Designing an antibody Fv against a Myxococcales IPT/TIG domain protein

The target is an IPT/TIG domain-containing protein from Myxococcales, possibly a single domain of it, with this sequence: MSSRGQGRGHRGVRALMLGLALQGCAAEHPLSLSPPRGGQIGGQAVRIEGEGFTSHGPVSVYFGVRAAKAVVIHSPWLITVLTPQTEEPNTVDVRLRFGDGTEQVLEQAFTYDAQPGIVLRPEIGS

The binder is an antibody Fv with a heavy chain (HC) and a light chain (LC), starting from: VH: QVQLVQSGAEVVKPGASVKVSCKASGYTFTRYSIHWVRQAPGQGLEWIGSIYPSDGETNYAQKFQGRATLTVDTSISTAYMELSRLRSDDTAVYYCTRWVFIGDYLMDVWGKGTTVTVSS VL: DIVMTQTPLSLSVTPGQPASISCKSSQSLLFDDGFSYLSWYLQKPGQSPQSLIYKDGNRASGVPDRFSGSGSGTDFTLKISRVEAEDVGVYYCGQFLTTPYTFGSGTKVEIK

The two are predicted to dock like this:
Amino acid sequence: MSSRGQGRGHRGVRALMLGLALQGCAAEHPLSLSPPRGGQIGGQAVRIEGEGFTSHGPVSVYFGVRAAKAVVIHSPWLITVLTPQTEEPNTVDVRLRFGDGTEQVLEQAFTYDAQPGIVLRPEIGS
Amino acid sequence: QVQLVQSGAEVVKPGASVKVSCKASGYTFTRYSIHWVRQAPGQGLEWIGSIYPSDGETNYAQKFQGRATLTVDTSISTAYMELSRLRSDDTAVYYCTRWVFIGDYLMDVWGKGTTVTVSS
Amino acid sequence: DIVMTQTPLSLSVTPGQPASISCKSSQSLLFDDGFSYLSWYLQKPGQSPQSLIYKDGNRASGVPDRFSGSGSGTDFTLKISRVEAEDVGVYYCGQFLTTPYTFGSGTKVEIK
């Protein structure tokens, strides 16, 4: 019994009757994002893998402060998105916010590359 | 045609367990969650929990945590709900239902229900 | 848990007349994506529940256009523009924003 490792939504405790999977079992879907970089214009398809994606209601995905588009939960372990536009090249956290208030965070997980010759404006509307 | 076919009615004693089956056909079983909902006589609907067949991920209402166990056998496209330590207030019709996750967020296909009667 | 409150608990309607059922949630069902995660179900006598309306008032397949859902946040309404004999049964709202998913107590609709 340990309060230190429980309640995590992105890592299951299946098959842990013997304490074996608390140490990051390779059979799980570790929280990850692919590809980890793209252009400032956005609109790039990104796969987010992890666990528990179907257990917390709908999801919104944020690249830094900007919401991703076309967010789809495909399974308990797969979400796809289209990246939002950004005004600056930087590396951002990717945050999953679920309907029940649960969050999962991929810290500094996506890098926006500069796109030369392009002047970016925030999209308005929709 | 999408169908969920449930096992027959059960009469059980208090303290016993019951296991209800739900056989799916007409769709790719591993692509949709199965949810379980019960309805006591003359009462409304109560969500028990869900299971995603491809990886066995479960979610339970807190009221049923520790008493309900949801499992699947993907080789025969069948979901199971086991409820233990039965009490008289567990008498209900138990439904399995297919959850449409992508886009819709609704229970679109329901089994016909399995009546479980807990009687001493 | 999100409590879903339906009114009225029963409704007796002359055939061809409109009916309206209210559903209120104890918390907002509106999510970041701009949708409210509320659905409506009908249970006809002796049958399993069936889908009528899912999020944002969308009708499930095969549901006649005399059924419409409206509302956002915490207050929702199901309307039947002209009640027909086959509309008899118990109507449930349900929220699917957060687990445990919860349902209203039901509204029984009868023909008088």

The site spans target strands and loops, including the stretches Thr54 to Tyr62, Val72 to Trp77 and Arg97 to Asp100. Binder residues carry an HC or LC label, unlabelled residues belong to the target, and numbering is sequential along each chain. All structures and binding outcomes here are predicted, not measured. Each variant is made from the running best, initially the starting design.

Can you tell whether LC Leu97→Tyr compromises binding? Yes, predicted binding is severely compromised. The leucine, in CDR-L3, rests against target Pro58 and Gly99, whereas the tyrosine variant cannot be placed reliably on the target. A long aromatic side chain may be too large for this spot, and leucine stays.

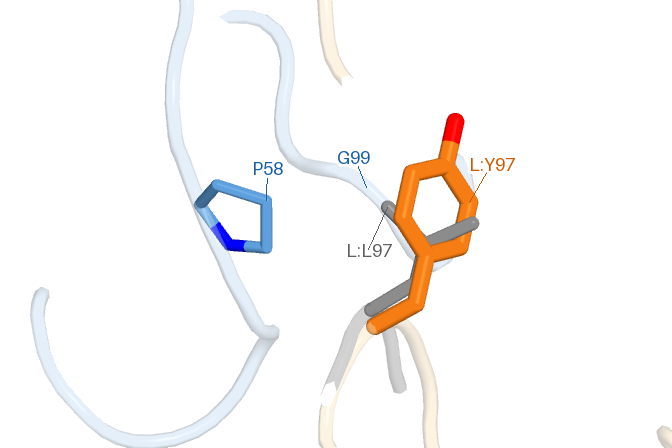
LC Leu97→Tyr beside target Pro58 and Gly99, with the old side chain gray, the new one orange and target residues blue. Here and below, any dashes link polar atoms that lie close in one sampled model; the text follows the consensus of the predictions, so the two can differ.

The variant with LC Tyr37→Leu and LC Leu97→Tyr binds about as well as the running best: true or false? False; it is predicted to bind far worse. Both original residues touch target Pro58, LC Tyr37 doing so from CDR-L1, and no dependable binding mode emerges without them. Shrinking one side chain does not compensate for enlarging the other.

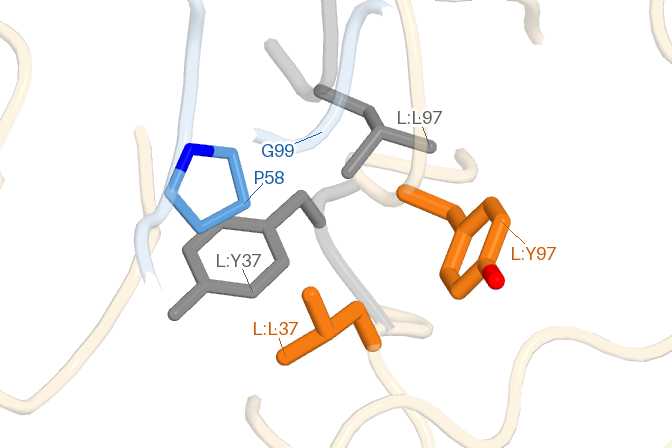
LC Leu97→Tyr and LC Tyr37→Leu with target Pro58 and Gly99.

Briefly, what do HC Asn59→Thr, LC Asp33→Ser and LC Tyr37→Leu do to binding? They greatly impair it in the prediction. Beforehand, HC Asn59 in CDR-H2 hydrogen-bonds to the backbone of target Ser55, LC Asp33 in CDR-L1 grazes Ser60, and LC Tyr37 lies against Pro58. Afterward the complex is too uncertain to read, and the loss cannot be divided among the substitutions.

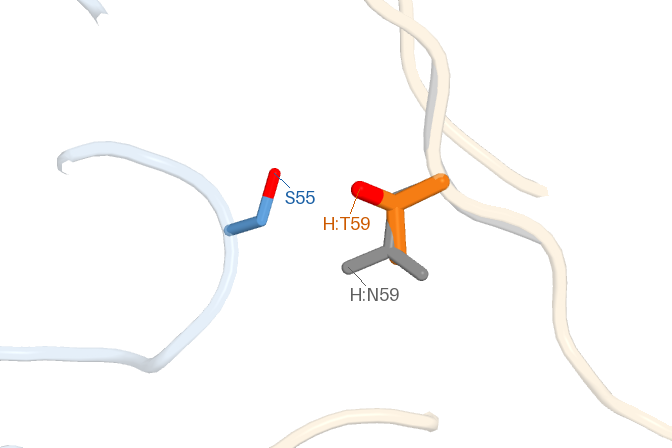
HC Asn59→Thr near target Ser55, with the variant overlaid on the earlier design's pose.

Does LC Tyr37→Met compromise binding? Yes, modelled binding suffers badly. The tyrosine meets target Pro58, but with methionine the Fv has no clear placement. Aromatic faces pair well with proline rings, and a flexible chain probably cannot supply the same flat surface.

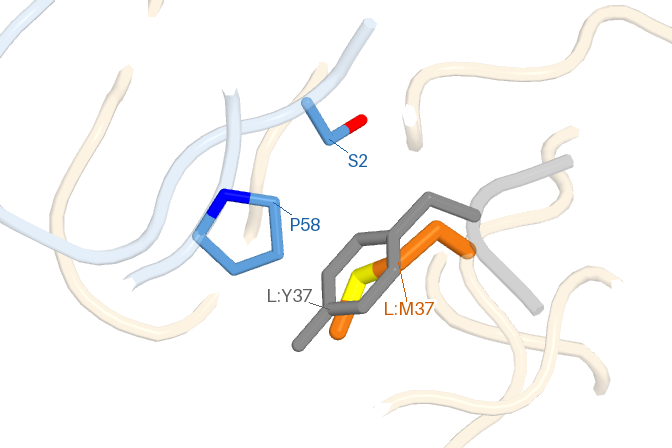
LC Tyr37→Met with target Pro58 and Ser2.

True or false: the LC Tyr37→Leu variant and the running best bind about equally? False; the variant is expected to bind much worse. Removing the ring from target Pro58 again leaves no trustworthy complex. Since leucine and methionine both fail, hydrophobicity alone seems insufficient, and tyrosine is retained.

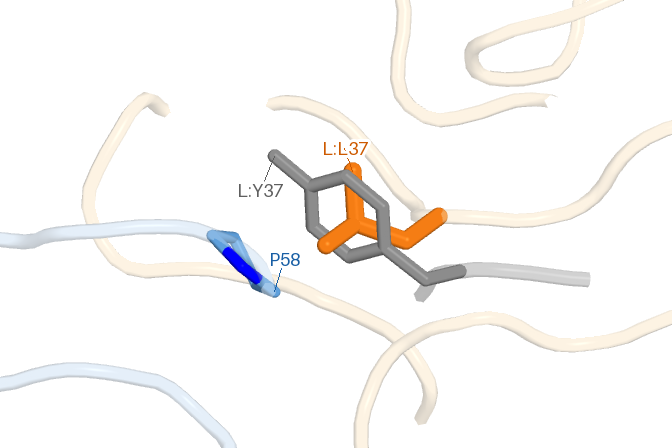
LC Tyr37→Leu beside target Pro58.

In short, how do HC Glu57→Leu, LC Asp33→Asn and LC Leu97→Phe affect binding? They sharply impair predicted binding. The original residues respectively touch target Pro76 from CDR-H2, brush Ser60, and sit against Pro58 and Gly99; their replacements have no reliable contacts to inspect. Crowding by another ring at LC position 97 is plausible, but the loss of two negative charges could also matter.

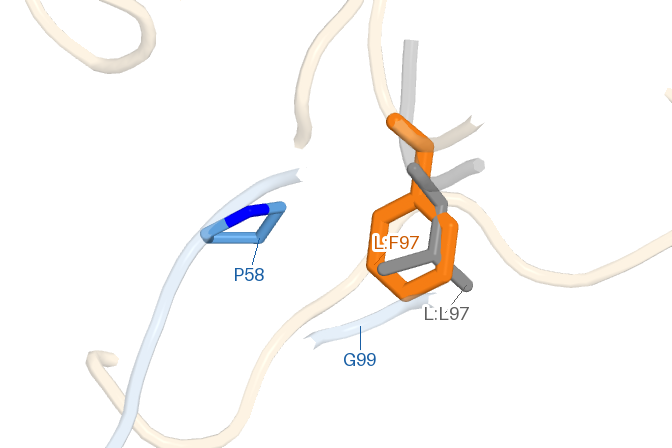
LC Leu97→Phe with target Pro58 and Gly99.

Would you say LC Thr98→Gly compromises binding? It doesn't; it strengthens predicted binding, and this variant becomes the running best. The CDR-L3 threonine leans on target Asp100, which glycine only skims, so the contacts do not explain the gain. Glycine may relieve crowding or let the loop adopt a more comfortable backbone shape.

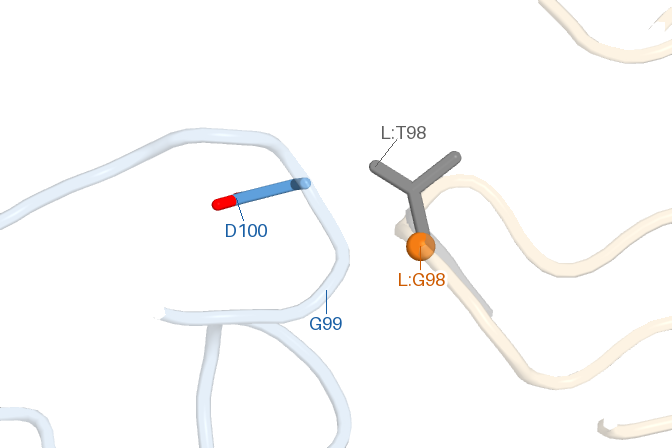
LC Thr98→Gly near target Gly99 and Asp100.

With HC Glu57→Asn, LC Phe31→Met and LC Thr99→Tyr, binding stays about the same: true or false? False; computed binding is far worse. In the running best, HC Glu57 hydrogen-bonds to target Ser55 and touches Pro76, while LC Thr99 in CDR-L3 lightly meets Ser55 and Asp100. LC Phe31 in CDR-L1 covers Pro58, Val59, Ser60, Phe98 and Gly99. The variant has no convincing fit; losing that broad aromatic contact is a likely contributor, though it is not tested alone.

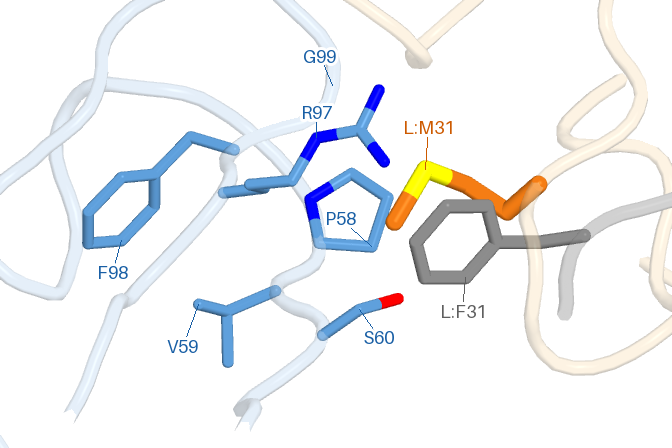
LC Phe31→Met among target Pro58, Val59, Ser60, Arg97, Phe98 and Gly99.

Briefly, what follows for binding from HC Ser33→Arg and HC Asp104→Gly? They are predicted to impair it. HC Ser33 in CDR-H1 has no persistent target contact, and arginine adds a hydrogen bond to target Thr54. HC position 104 in CDR-H3 lacks a steady partner either way. The new bond may not repay the cost of accommodating a large charged group, and the variant is dropped.

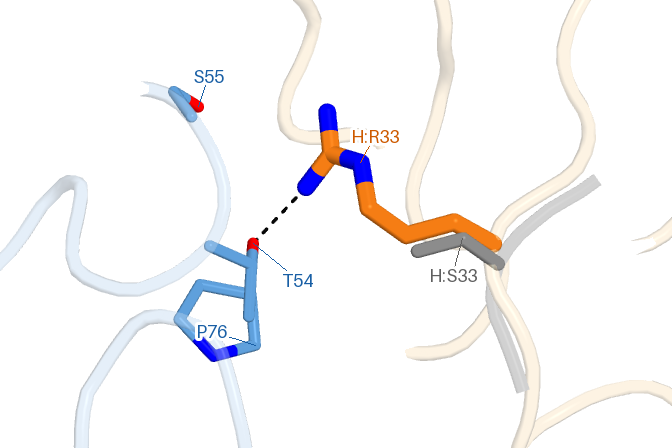
HC Ser33→Arg with target Thr54, Ser55 and Pro76.

Do HC Tyr52→Trp, HC Asn59→Pro and LC Tyr101→Lys compromise binding? They don't; modelled binding strengthens, and all three enter the running best. In CDR-H2, tryptophan gives up the tyrosine's hydrogen bond to the backbone of target His74, keeps Ser75 and Pro76, and extends to Thr54 and Trp77. HC Pro59 still touches Ser55 but cannot donate the asparagine's hydrogen bond. In CDR-L3, LC Lys101 loses the tyrosine's faint contact with Gly57.

Elsewhere, HC Glu57 now reaches target Gly52, LC Leu97 forms a backbone-to-backbone hydrogen bond with Asp100, and LC Thr99 also hydrogen-bonds to Asp100. Wider packing and new bonds plausibly outweigh the losses, but no single substitution can take the credit.

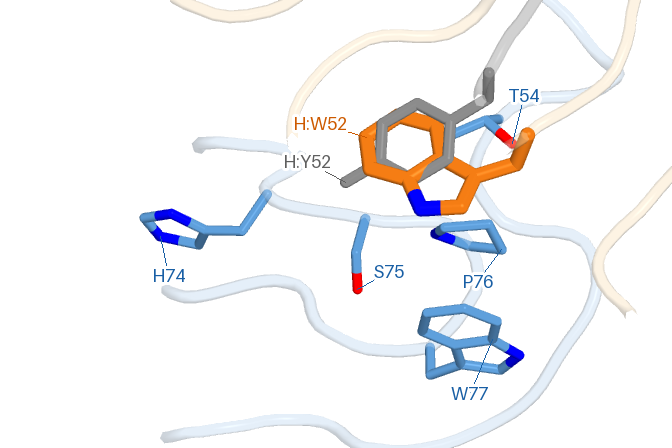
HC Tyr52→Trp with target Thr54, His74, Ser75, Pro76 and Trp77.

Is it true that the variant with HC Glu57→Thr and LC Phe31→Leu roughly matches the running best? No; it is predicted to bind far worse. The glutamate hydrogen-bonds to target Thr54, Ser55 and the backbone of Gly52, and the phenylalanine spans the patch from Pro58 to Ser60 plus Phe98 and Gly99. With both replaced, the binding arrangement is unresolved. Threonine may lack the reach and leucine the breadth, although their effects cannot be separated.

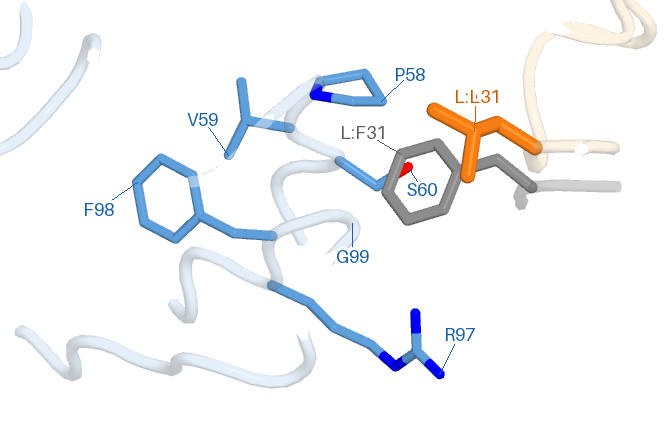
LC Phe31→Leu, overlaid on the earlier design's pose, with target Pro58 to Ser60 and Arg97 to Gly99.

What do HC Glu57→Gln and HC Pro59→Gly mean for binding? They weaken it in the model. Glutamine rests on target Pro76 in place of the glutamate's hydrogen bonds to Gly52, Thr54 and Ser55, and glycine loses the proline's contact with Ser55. Either the missing carboxylate or a looser CDR-H2 could be responsible, and neither substitution is kept.

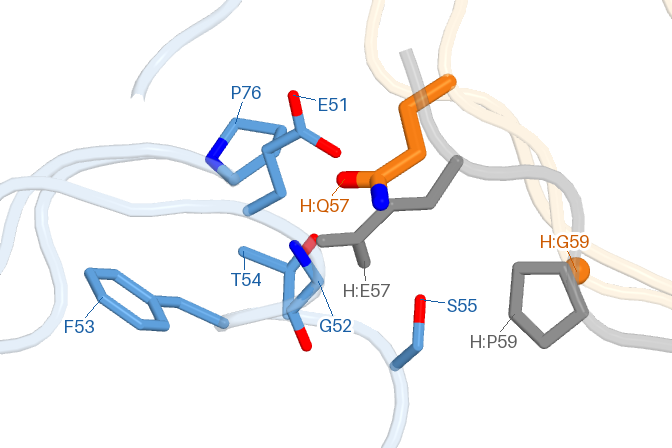
HC Glu57→Gln and HC Pro59→Gly with target Glu51 to Ser55 and Pro76.

Can you tell whether HC Ser33→Arg alone compromises binding? Yes, predicted binding falls steeply. The serine has no lasting contact to lose, yet the arginine variant finds no credible position on the target. This suggests that added bulk or positive charge is unwelcome here, consistent with the earlier arginine variant.

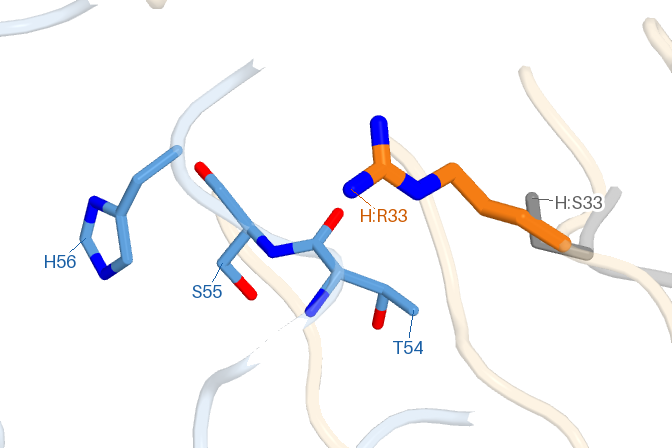
HC Ser33→Arg, overlaid on the earlier design's pose, near target Thr54, Ser55 and His56.

True or false: HC Trp52→Tyr, LC Leu97→Tyr and LC Thr99→Leu leave binding about equal? False; expected binding is much worse. They remove the tryptophan lying across target Thr54 and Ser75 to Trp77, the leucine against Pro58 and Gly99, and the threonine bonded to Asp100. No new contacts can be assigned with confidence. Tyrosine at LC position 97 is a suspect because it fails alone in the starting design.

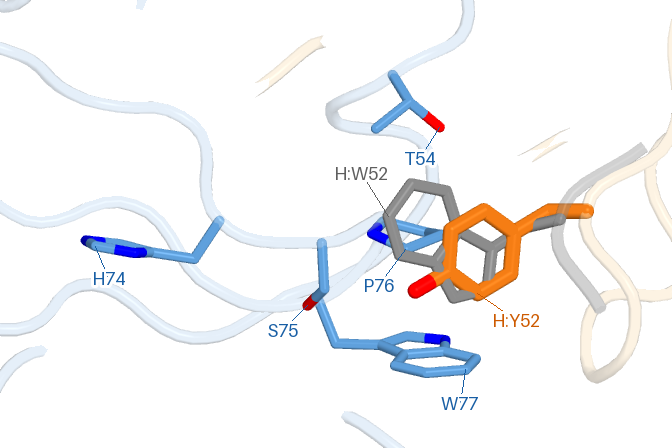
HC Trp52→Tyr with target Thr54 and His74 to Trp77.

Briefly, how do HC Gly56→Pro and HC Asp104→Gly affect binding? They improve it in the prediction, and both join the running best. HC Gly56 in CDR-H2 just reaches target Trp77, while neither new residue holds a steady contact. Nearby, HC Asp55 gains contact with Pro76 and HC Glu57 loses its contact with Gly52. These shifts do not clearly explain the gain; proline may stiffen CDR-H2 usefully, or glycine may ease CDR-H3.

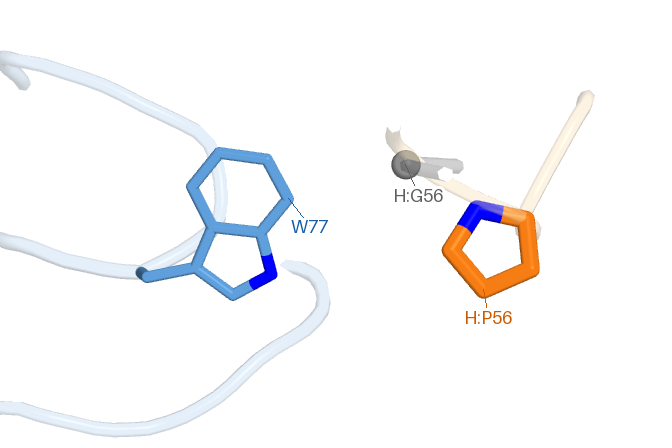
HC Gly56→Pro near target Trp77.

Do HC Glu57→Pro and LC Leu97→His compromise binding? Yes, computed binding is heavily compromised, so the running best stands. Proline touches target Pro76 in place of the glutamate's hydrogen bond to Ser55. Histidine contacts Gly99 and hydrogen-bonds to its backbone, but the leucine's Pro58 contact and backbone bond with Asp100 disappear. New hydrogen bonds from LC Asp32 to Ser60 and from LC Thr99 to the Ser55 backbone apparently cannot compensate.

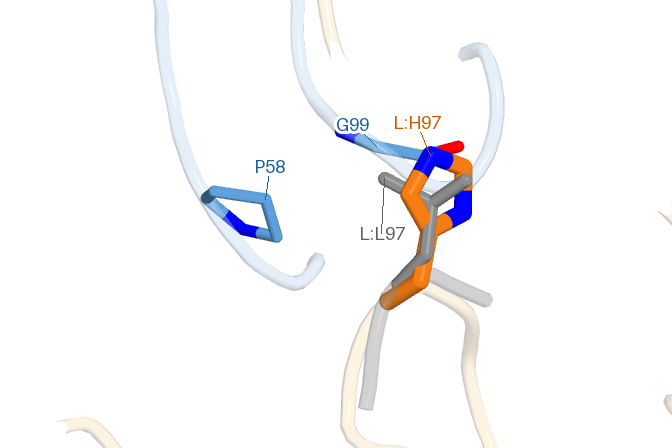
LC Leu97→His with target Pro58 and Gly99.

The best design overall carries HC Tyr52→Trp, HC Gly56→Pro, HC Asn59→Pro, HC Asp104→Gly, LC Thr98→Gly and LC Tyr101→Lys. It is predicted to bind far better than the start, with a confidently modelled interface. Its sequence is: VH: QVQLVQSGAEVVKPGASVKVSCKASGYTFTRYSIHWVRQAPGQGLEWIGSIWPSDPETPYAQKFQGRATLTVDTSISTAYMELSRLRSDDTAVYYCTRWVFIGGYLMDVWGKGTTVTVSS VL: DIVMTQTPLSLSVTPGQPASISCKSSQSLLFDDGFSYLSWYLQKPGQSPQSLIYKDGNRASGVPDRFSGSGSGTDFTLKISRVEAEDVGVYYCGQFLGTPKTFGSGTKVEIK

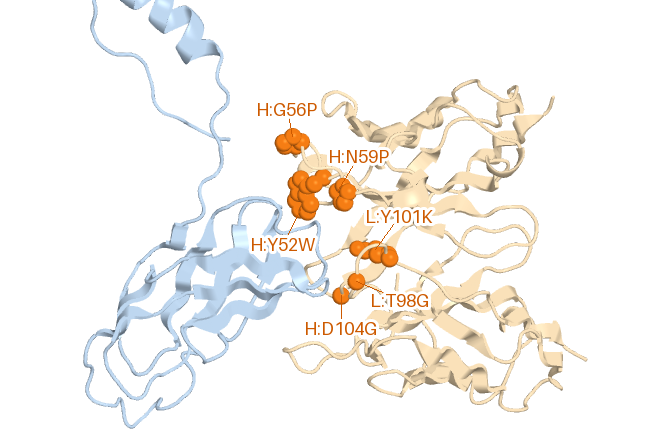
The whole final complex, with the target pale blue, the binder pale orange and side chains that differ from the start as orange spheres.

The predictions favor a close hydrophobic fit around target Pro58, with aromatic rings at LC Phe31 and LC Tyr37 and an aliphatic side chain at LC Leu97. The last two are supported by single substitutions. Other contacts persist but are never varied: HC Tyr105 on Pro58, HC Phe101 on Thr54 and Ile73, HC Ile102 on Val72, and LC Asp32, which hydrogen-bonds to Tyr62 and forms a salt bridge with Arg97.

Around this core, the favored design has a broad ring at HC Trp52 beside target Pro76 and Trp77, a carboxylate at HC Glu57 for Ser55, and a small polar LC Thr99 for Asp100. It also has glycine at LC position 98 and HC position 104 and proline at HC positions 56 and 59, perhaps for loop shape. Of these choices, only the LC glycine is tested in isolation.

The predictions disfavor rings at LC position 97, leucine or methionine in place of the CDR-L1 aromatics, and arginine at HC position 33. Every combination that replaces HC Glu57 also fares worse. An extra hydrogen bond does not guarantee better predicted binding, especially when the packing around target Pro58 is lost.